# Fitting a minibinder to a hydrogenase maturation protease

How do you cover a greasy patch of protein when charges crowd its edges? That is the problem posed by this largely helical site on a hydrogenase maturation protease from Halorhabdus. Hydrophobic side chains lie beside acids, a histidine and an arginine, and our 88-residue minibinder has to live with all of them.

The target sequence: MTADRAIVALGNPYRRDDGIGPALVDRLREEGLPSVDCLDLGDAGFDLVHVVADYDAVVIVDAVDFGGDPGEIVVFDPADPATAPDRRGTHGTDPFELLDVATRLSDSTTPIRVVGVQPAETGYGDELSPPVAESLSAGCRTLSETVRSL

The starting binder: MVIIRITDFEGNVLTLELPEVNPDDLHIYTGVMFYYQNGRKVKSAEQRKLADNIYRVEVETYDGDIFIFRVEIKGDDVDVNLIKEILA

A model of the two together, with the target as the first chain:
Amino acid sequence: MTADRAIVALGNPYRRDDGIGPALVDRLREEGLPSVDCLDLGDAGFDLVHVVADYDAVVIVDAVDFGGDPGEIVVFDPADPATAPDRRGTHGTDPFELLDVATRLSDSTTPIRVVGVQPAETGYGDELSPPVAESLSAGCRTLSETVRSL
Amino acid sequence: MVIIRITDFEGNVLTLELPEVNPDDLHIYTGVMFYYQNGRKVKSAEQRKLADNIYRVEVETYDGDIFIFRVEIKGDDVDVNLIKEILA
Repeated sequence: MTADRAIVALGNPYRRDDGIGPALVDRLREEGLPSVDCLDLGDAGFDLVHVVADYDAVVIVDAVDFGGDPGEIVVFDPADPATAPDRRGTHGTDPFELLDVATRLSDSTTPIRVVGVQPAETGYGDELSPPVAESLSAGCRTLSETVRSL
Repeated sequence: MVIIRITDFEGNVLTLELPEVNPDDLHIYTGVMFYYQNGRKVKSAEQRKLADNIYRVEVETYDGDIFIFRVEIKGDDVDVNLIKEILA
């Protein structure tokens, strides 16, 4: 009894702007998106693979450092290098490489999009920086539009 | 292309062919493969290097089982017979 689509938040709500994904998902849950499950997965990993297998379309939301202005939003297809922004190096396992492997093993055609928000502050703390907090409304609109477009 | 051979405790072998392989991520590839072959959701996976291009991977499921795999990165001229001897 799951919805057809998922919005998946990654990130750590105790690392300031790295909590933008969870904050957006919390806000979307309050609005009520009955055809969409809003999930908070924290770290990318095997649970992200399970979600992609369980849903007809998936939108991933996370803080992405692409060199933009704080609070700036980008949308891209992680499987299409032509759409992906230049990013600073990642720590640990790249979730998009993992999804590529999963897609090849399953012959899956599940559409995936990433909504990235440029962070300003990622130190310890549970508060978003002002420019990132100001992006919450635009972030929710972008997530709703993106998940519907798939 | 890089070939990864994944052998389970019973000697069953699955082969993945990838354009690139990060040797630090073999546990991830193994866990994903395990999930698609068995339908059991994976909680975590860990790897340990045994020798050049040969690794032990442990996959833990949410229902508490641990599955053990031998994973080999295949380039040119890797000895397939060594893999069979170790797993037998």

Every structure and effect here is computed, and none rests on a binding measurement.

At the outset, the binder's first helix lies against target F46, V49, L98, V101 and L105, while its loops reach target D47, H50 and D54. At each step we make substitutions in the binder and compare the result with the parent sequence, the best design so far.

## 1. E17T + L18Y

We begin in the binder's second strand, where neither E17 nor L18 holds a steady contact. The pair is predicted to be neutral, so the parent stays. Y18 lies against target R104 and binder V32 picks up target V101, but these additions bring no net gain.

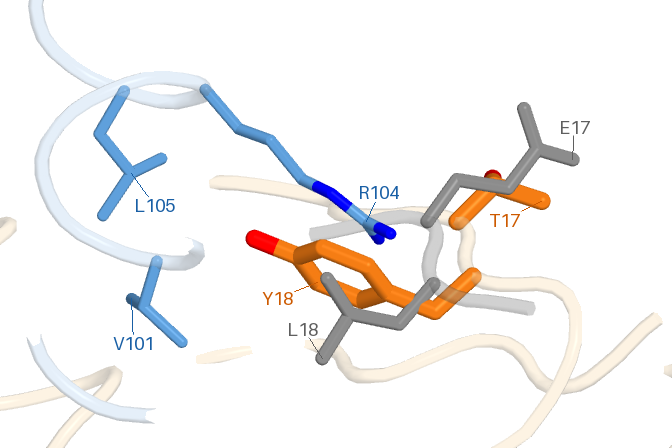
L18Y + E17T near target V101, R104 and L105, with old side chains in gray, new ones in orange and target residues in blue. Only one of the repeated predictions is pictured each time, with dashes for its possible hydrogen bonds; the text goes by what most predictions agree on, which may be fewer bonds.

## 2. V32L + K41E

Binder V32, in the helix, touches target F46, A102 and L105. Binder K41, in a loop, rests on target H50 and forms a salt bridge with D54. Predicted affinity decreases, and we drop both substitutions. L32 reaches target V49, L98 and V101 but leaves L105, while E41 loses the bridge. Putting an acid near an acid is a plausible cost, though the leucine may contribute.

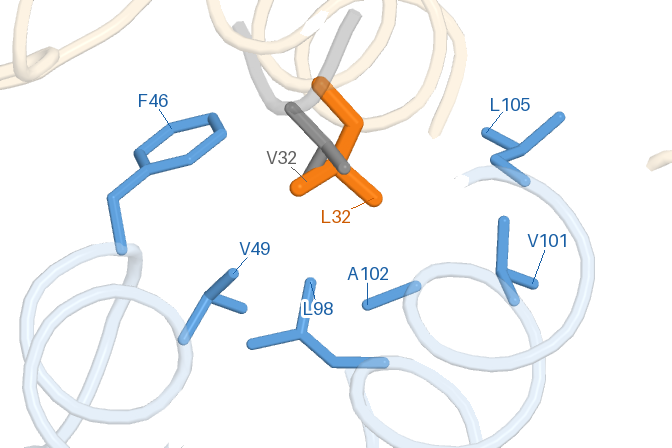
V32L among target F46, V49, L98, V101, A102 and L105.

## 3. L18F + G31V

Binder L18 has no steady partner, and G31 in the helix only grazes target F46. The modelled interaction gets weaker, so the parent stands. F18 meets target V101 and R104. V31 now presses on target F46 while binder V32 loses it, suggesting that the added bulk disturbs its neighbour.

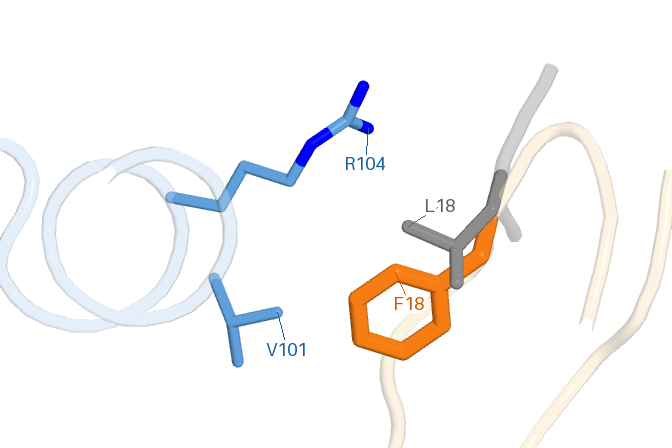
L18F beside target V101 and R104.

## 4. H27F + Y35F

Both positions are in the binder's helix: H27 brushes target F46, and Y35 lies across target V49, H50 and A53. Predicted binding is stronger, and this becomes the parent sequence. F27 settles against target F46, while F35 keeps the tyrosine's partners. Better aromatic packing could explain it, as could removing a hydroxyl that is costly to bury; the pair doesn't separate the two.

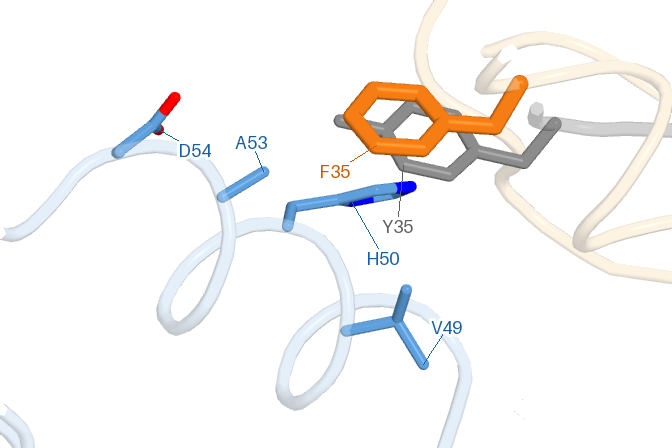
Y35F with target V49, H50, A53 and D54.

## 5. L18K + V21P

Neither binder L18 nor the loop residue V21 touches the target steadily. Predicted affinity increases, and we carry both substitutions forward. K18 forms salt bridges with target E97 and D100, so a positive charge seems to suit this acidic edge. P21 makes no steady contact, but it might help by stiffening the loop.

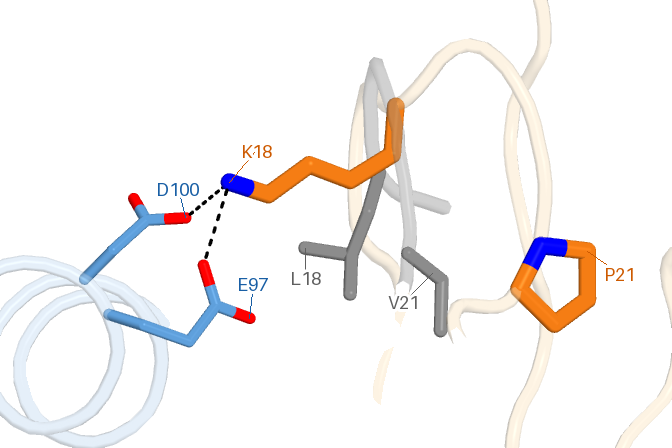
L18K + V21P with target E97 and D100, the old binder laid onto the new pose.

## 6. A45W

Binder A45, in the third strand, sits against target F46. The substitution is predicted to be strongly deleterious, and we keep alanine. W45 still touches that phenylalanine and finds no new partner. The likely trouble is a large ring in a space suited to a methyl group.

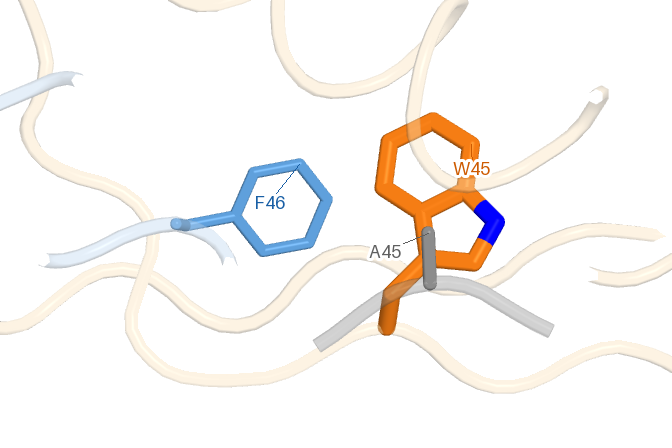
A45W next to target F46.

## 7. T15N + Y62N

Binder T15, in the second strand, skims target R104. Binder Y62, in a loop, both lies against target D47 and hydrogen-bonds to it. Predicted binding is weaker, and the parent remains. Neither asparagine holds a steady contact. The likelier cost is at position 62, where asparagine seems too short to replace tyrosine.

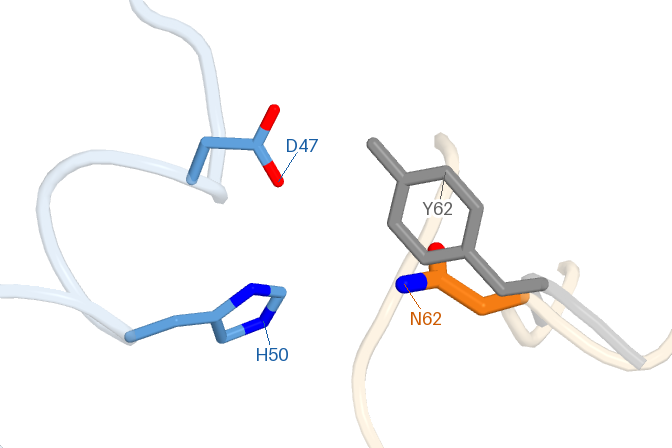
Y62N near target D47 and H50.

## 8. F27M + G31I

Back in the binder's helix, F27 rests on target F46 and G31 scarcely reaches it. Predicted affinity decreases sharply, so we discard the pair. The model cannot place this binder reliably, leaving no contacts to interpret. Losing the ring, crowding position 31, or both could be responsible.

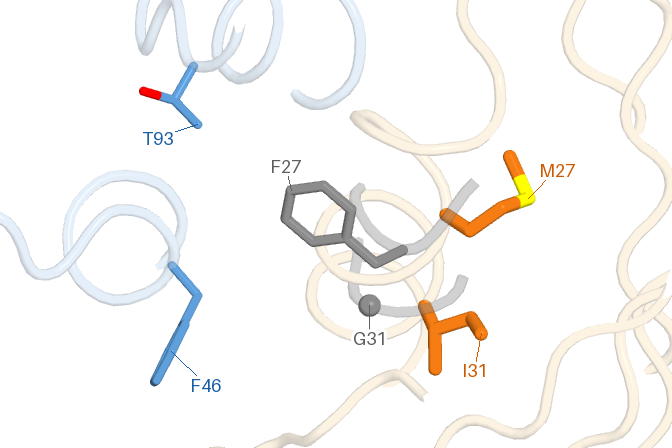
F27M + G31I with target F46 and T93.

## 9. Y36F + K41D

Binder Y36, in the helix, touches target V49, A102, L105 and S106, while K41 bridges to target D54. The modelled interaction gets much weaker, and neither substitution is kept. Again the binding geometry is uncertain. Aspartate could repel target D54, but we can't rule out a role for the missing hydroxyl.

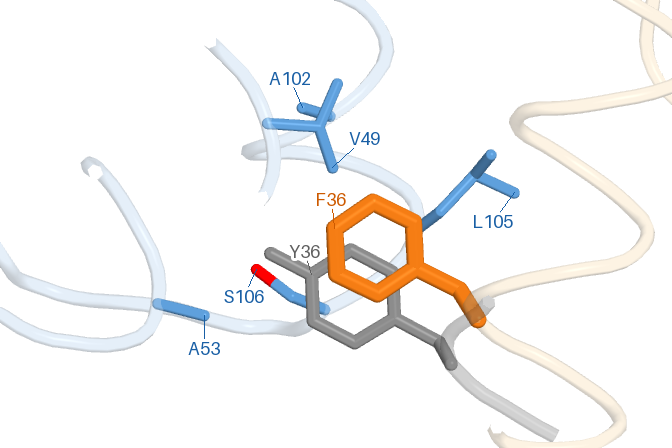
Y36F among target V49, A53, A102, L105 and S106.

## 10. T15E + K41V

Binder T15 lies at the fringe of target R104, and K41 engages target H50 and D54. Predicted binding is far weaker; the parent stays. E15 remains marginal, and V41 keeps target H50 without the salt bridge. Binder I28 gains target T93, but Y62 stops packing against target D47. Since valine is uncharged, losing the lysine may be costly even without repulsion.

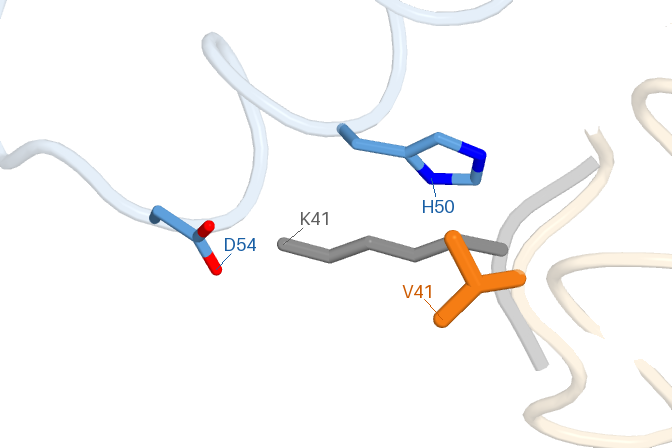
V41 replacing lysine (K41V) beside target H50 and D54.

## 11. I28M

Binder I28, in the helix, contacts target L98 and V101. This substitution is predicted to be neutral, so isoleucine stays. M28 keeps target L98 and trades V101 for E97. Elsewhere, binder K18 loses its bridge to target D100, and Y62 its packing on target D47. The position appears to tolerate another hydrophobic shape.

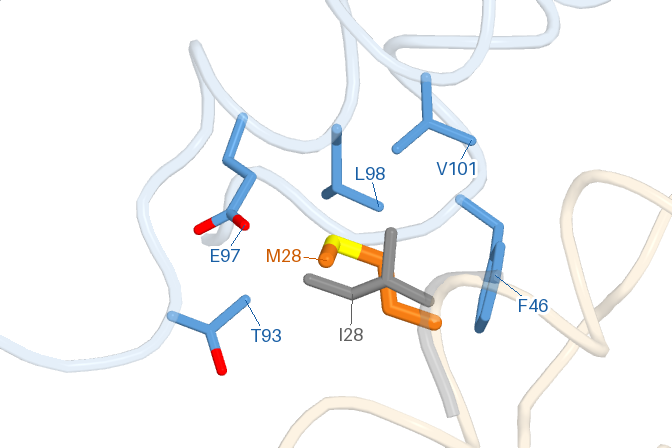
I28M with target F46, T93, E97, L98 and V101.

## 12. L16W + Y62E

Binder L16, in the second strand, leans on target R104, and Y62 hydrogen-bonds to target D47. The modelled interaction gets weaker, and we set the pair aside. W16 adds target L105, but E62 gives up the hydrogen bond and brings a negative charge close to target D47. That mismatch probably outweighs anything the tryptophan offers.

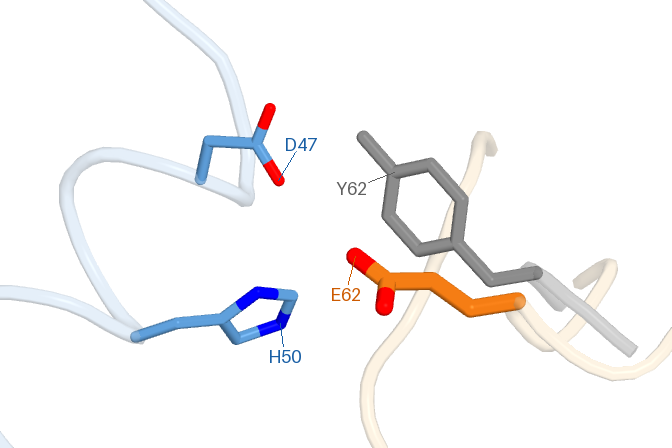
Y62E near target D47 and H50.

## 13. G31M + K41N

Binder G31 sits just off target F46, while K41 rests on target H50 and pairs with D54. The combination is predicted to be strongly deleterious and is not retained. No dependable arrangement of the complex emerges. Bulk at 31 and loss of charge at 41 are both suspects, as in earlier steps.

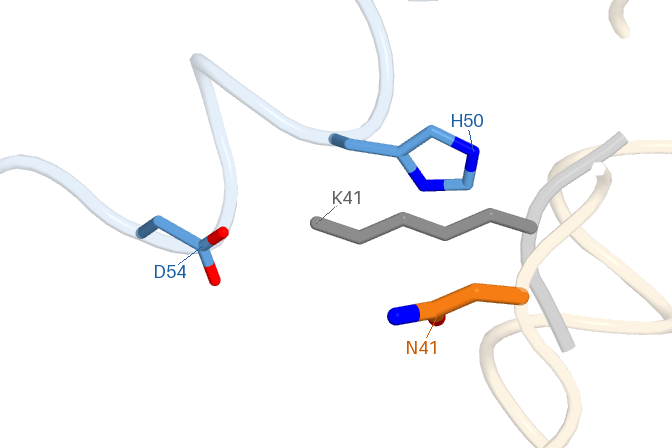
K41N with target H50 and D54.

## 14. R56E

Binder R56, in the fourth strand, has no steady contact with the target. Predicted affinity increases, giving us a new parent sequence. E56 makes no steady contact either, so the interface doesn't explain the gain. An effect on the binder's own fold or overall charge is conceivable.

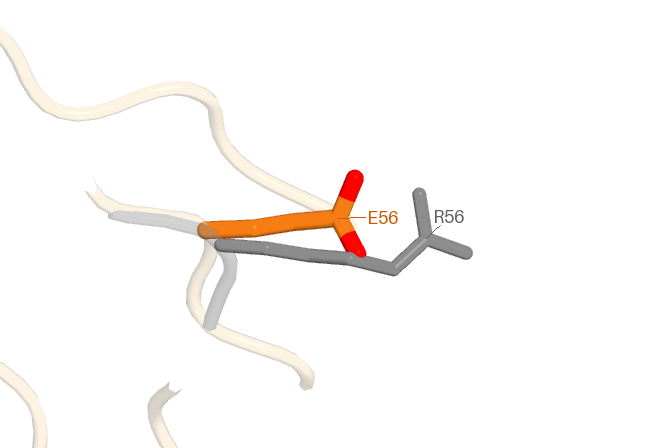
R56E, with no target residue close enough to be drawn.

## 15. F35M

Binder F35 spans target V49, H50 and A53. With methionine, predicted binding is much weaker, so we keep the ring. M35 no longer reaches target A53, and binder V32 loses target V49. Tyrosine and phenylalanine both cover this patch, which suggests it favors a broad, flat side chain.

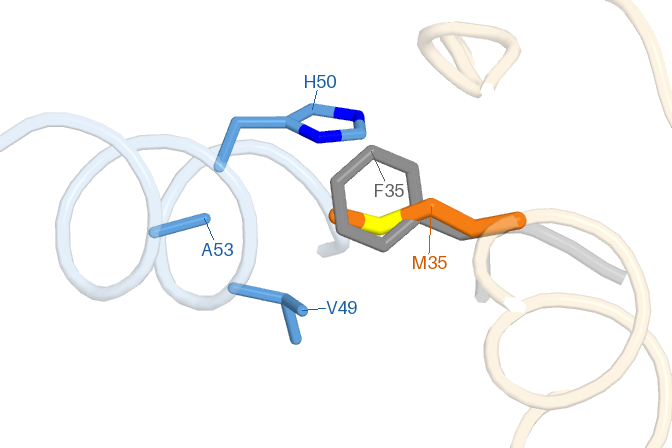
F35M against target V49, H50 and A53.

## 16. V42W

Binder V42, in a loop, touches target F46 and makes a backbone hydrogen bond to target H50. Predicted affinity decreases steeply, and valine stays. W42 lies against target F46, V49 and H50, but the hydrogen bond disappears and binder V32 loses target F46. The large ring probably pushes the loop out of position.

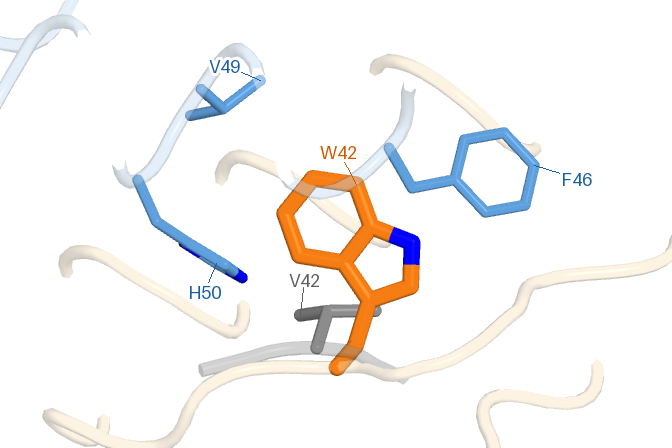
V42W with target F46, V49 and H50.

## The resulting design

The best design comes from step 14 and carries L18K + V21P + H27F + Y35F + R56E. Its predicted binding is much stronger than at the start, and its interface is modelled with confidence.

Its sequence: MVIIRITDFEGNVLTLEKPEPNPDDLFIYTGVMFFYQNGRKVKSAEQRKLADNIYEVEVETYDGDIFIFRVEIKGDDVDVNLIKEILA

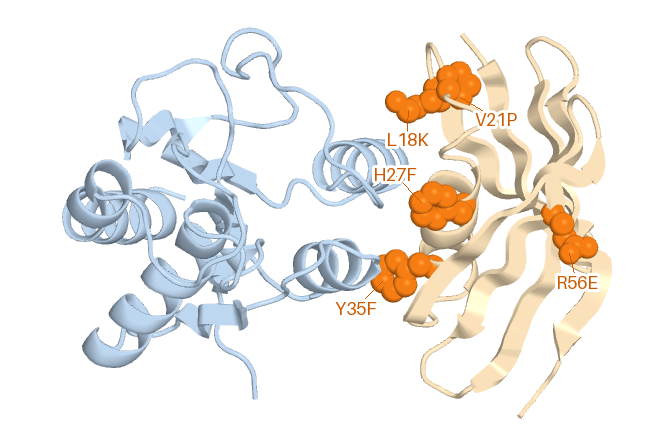
The final complex, with the target in pale blue, the binder in pale orange and side chains that differ from the start as orange spheres.

## What this target wants

The predictions favor a hydrophobic helix face over the target's greasy patch. That means phenylalanine at binder 27 against target F46, and an aromatic ring at 35 over target V49, H50 and A53. Binder V32 and Y36 fill out this face, with isoleucine or methionine at 28.

Around the edge, they favor partners for the target's acids: binder K41 for target D54, K18 for target E97 and D100, and Y62 for target D47. This evidence comes from paired substitutions, so the individual credit is inferred. Glutamate at binder 56 is also favored, for unclear reasons.

They argue against bulk near target F46: keep binder A45 and V42 compact, and probably leave G31 as glycine. Above all the target's acidic edge appears to want complementary partners, so avoid acids at binder 41 and 62, and be wary of large side chains that add contacts while displacing existing ones.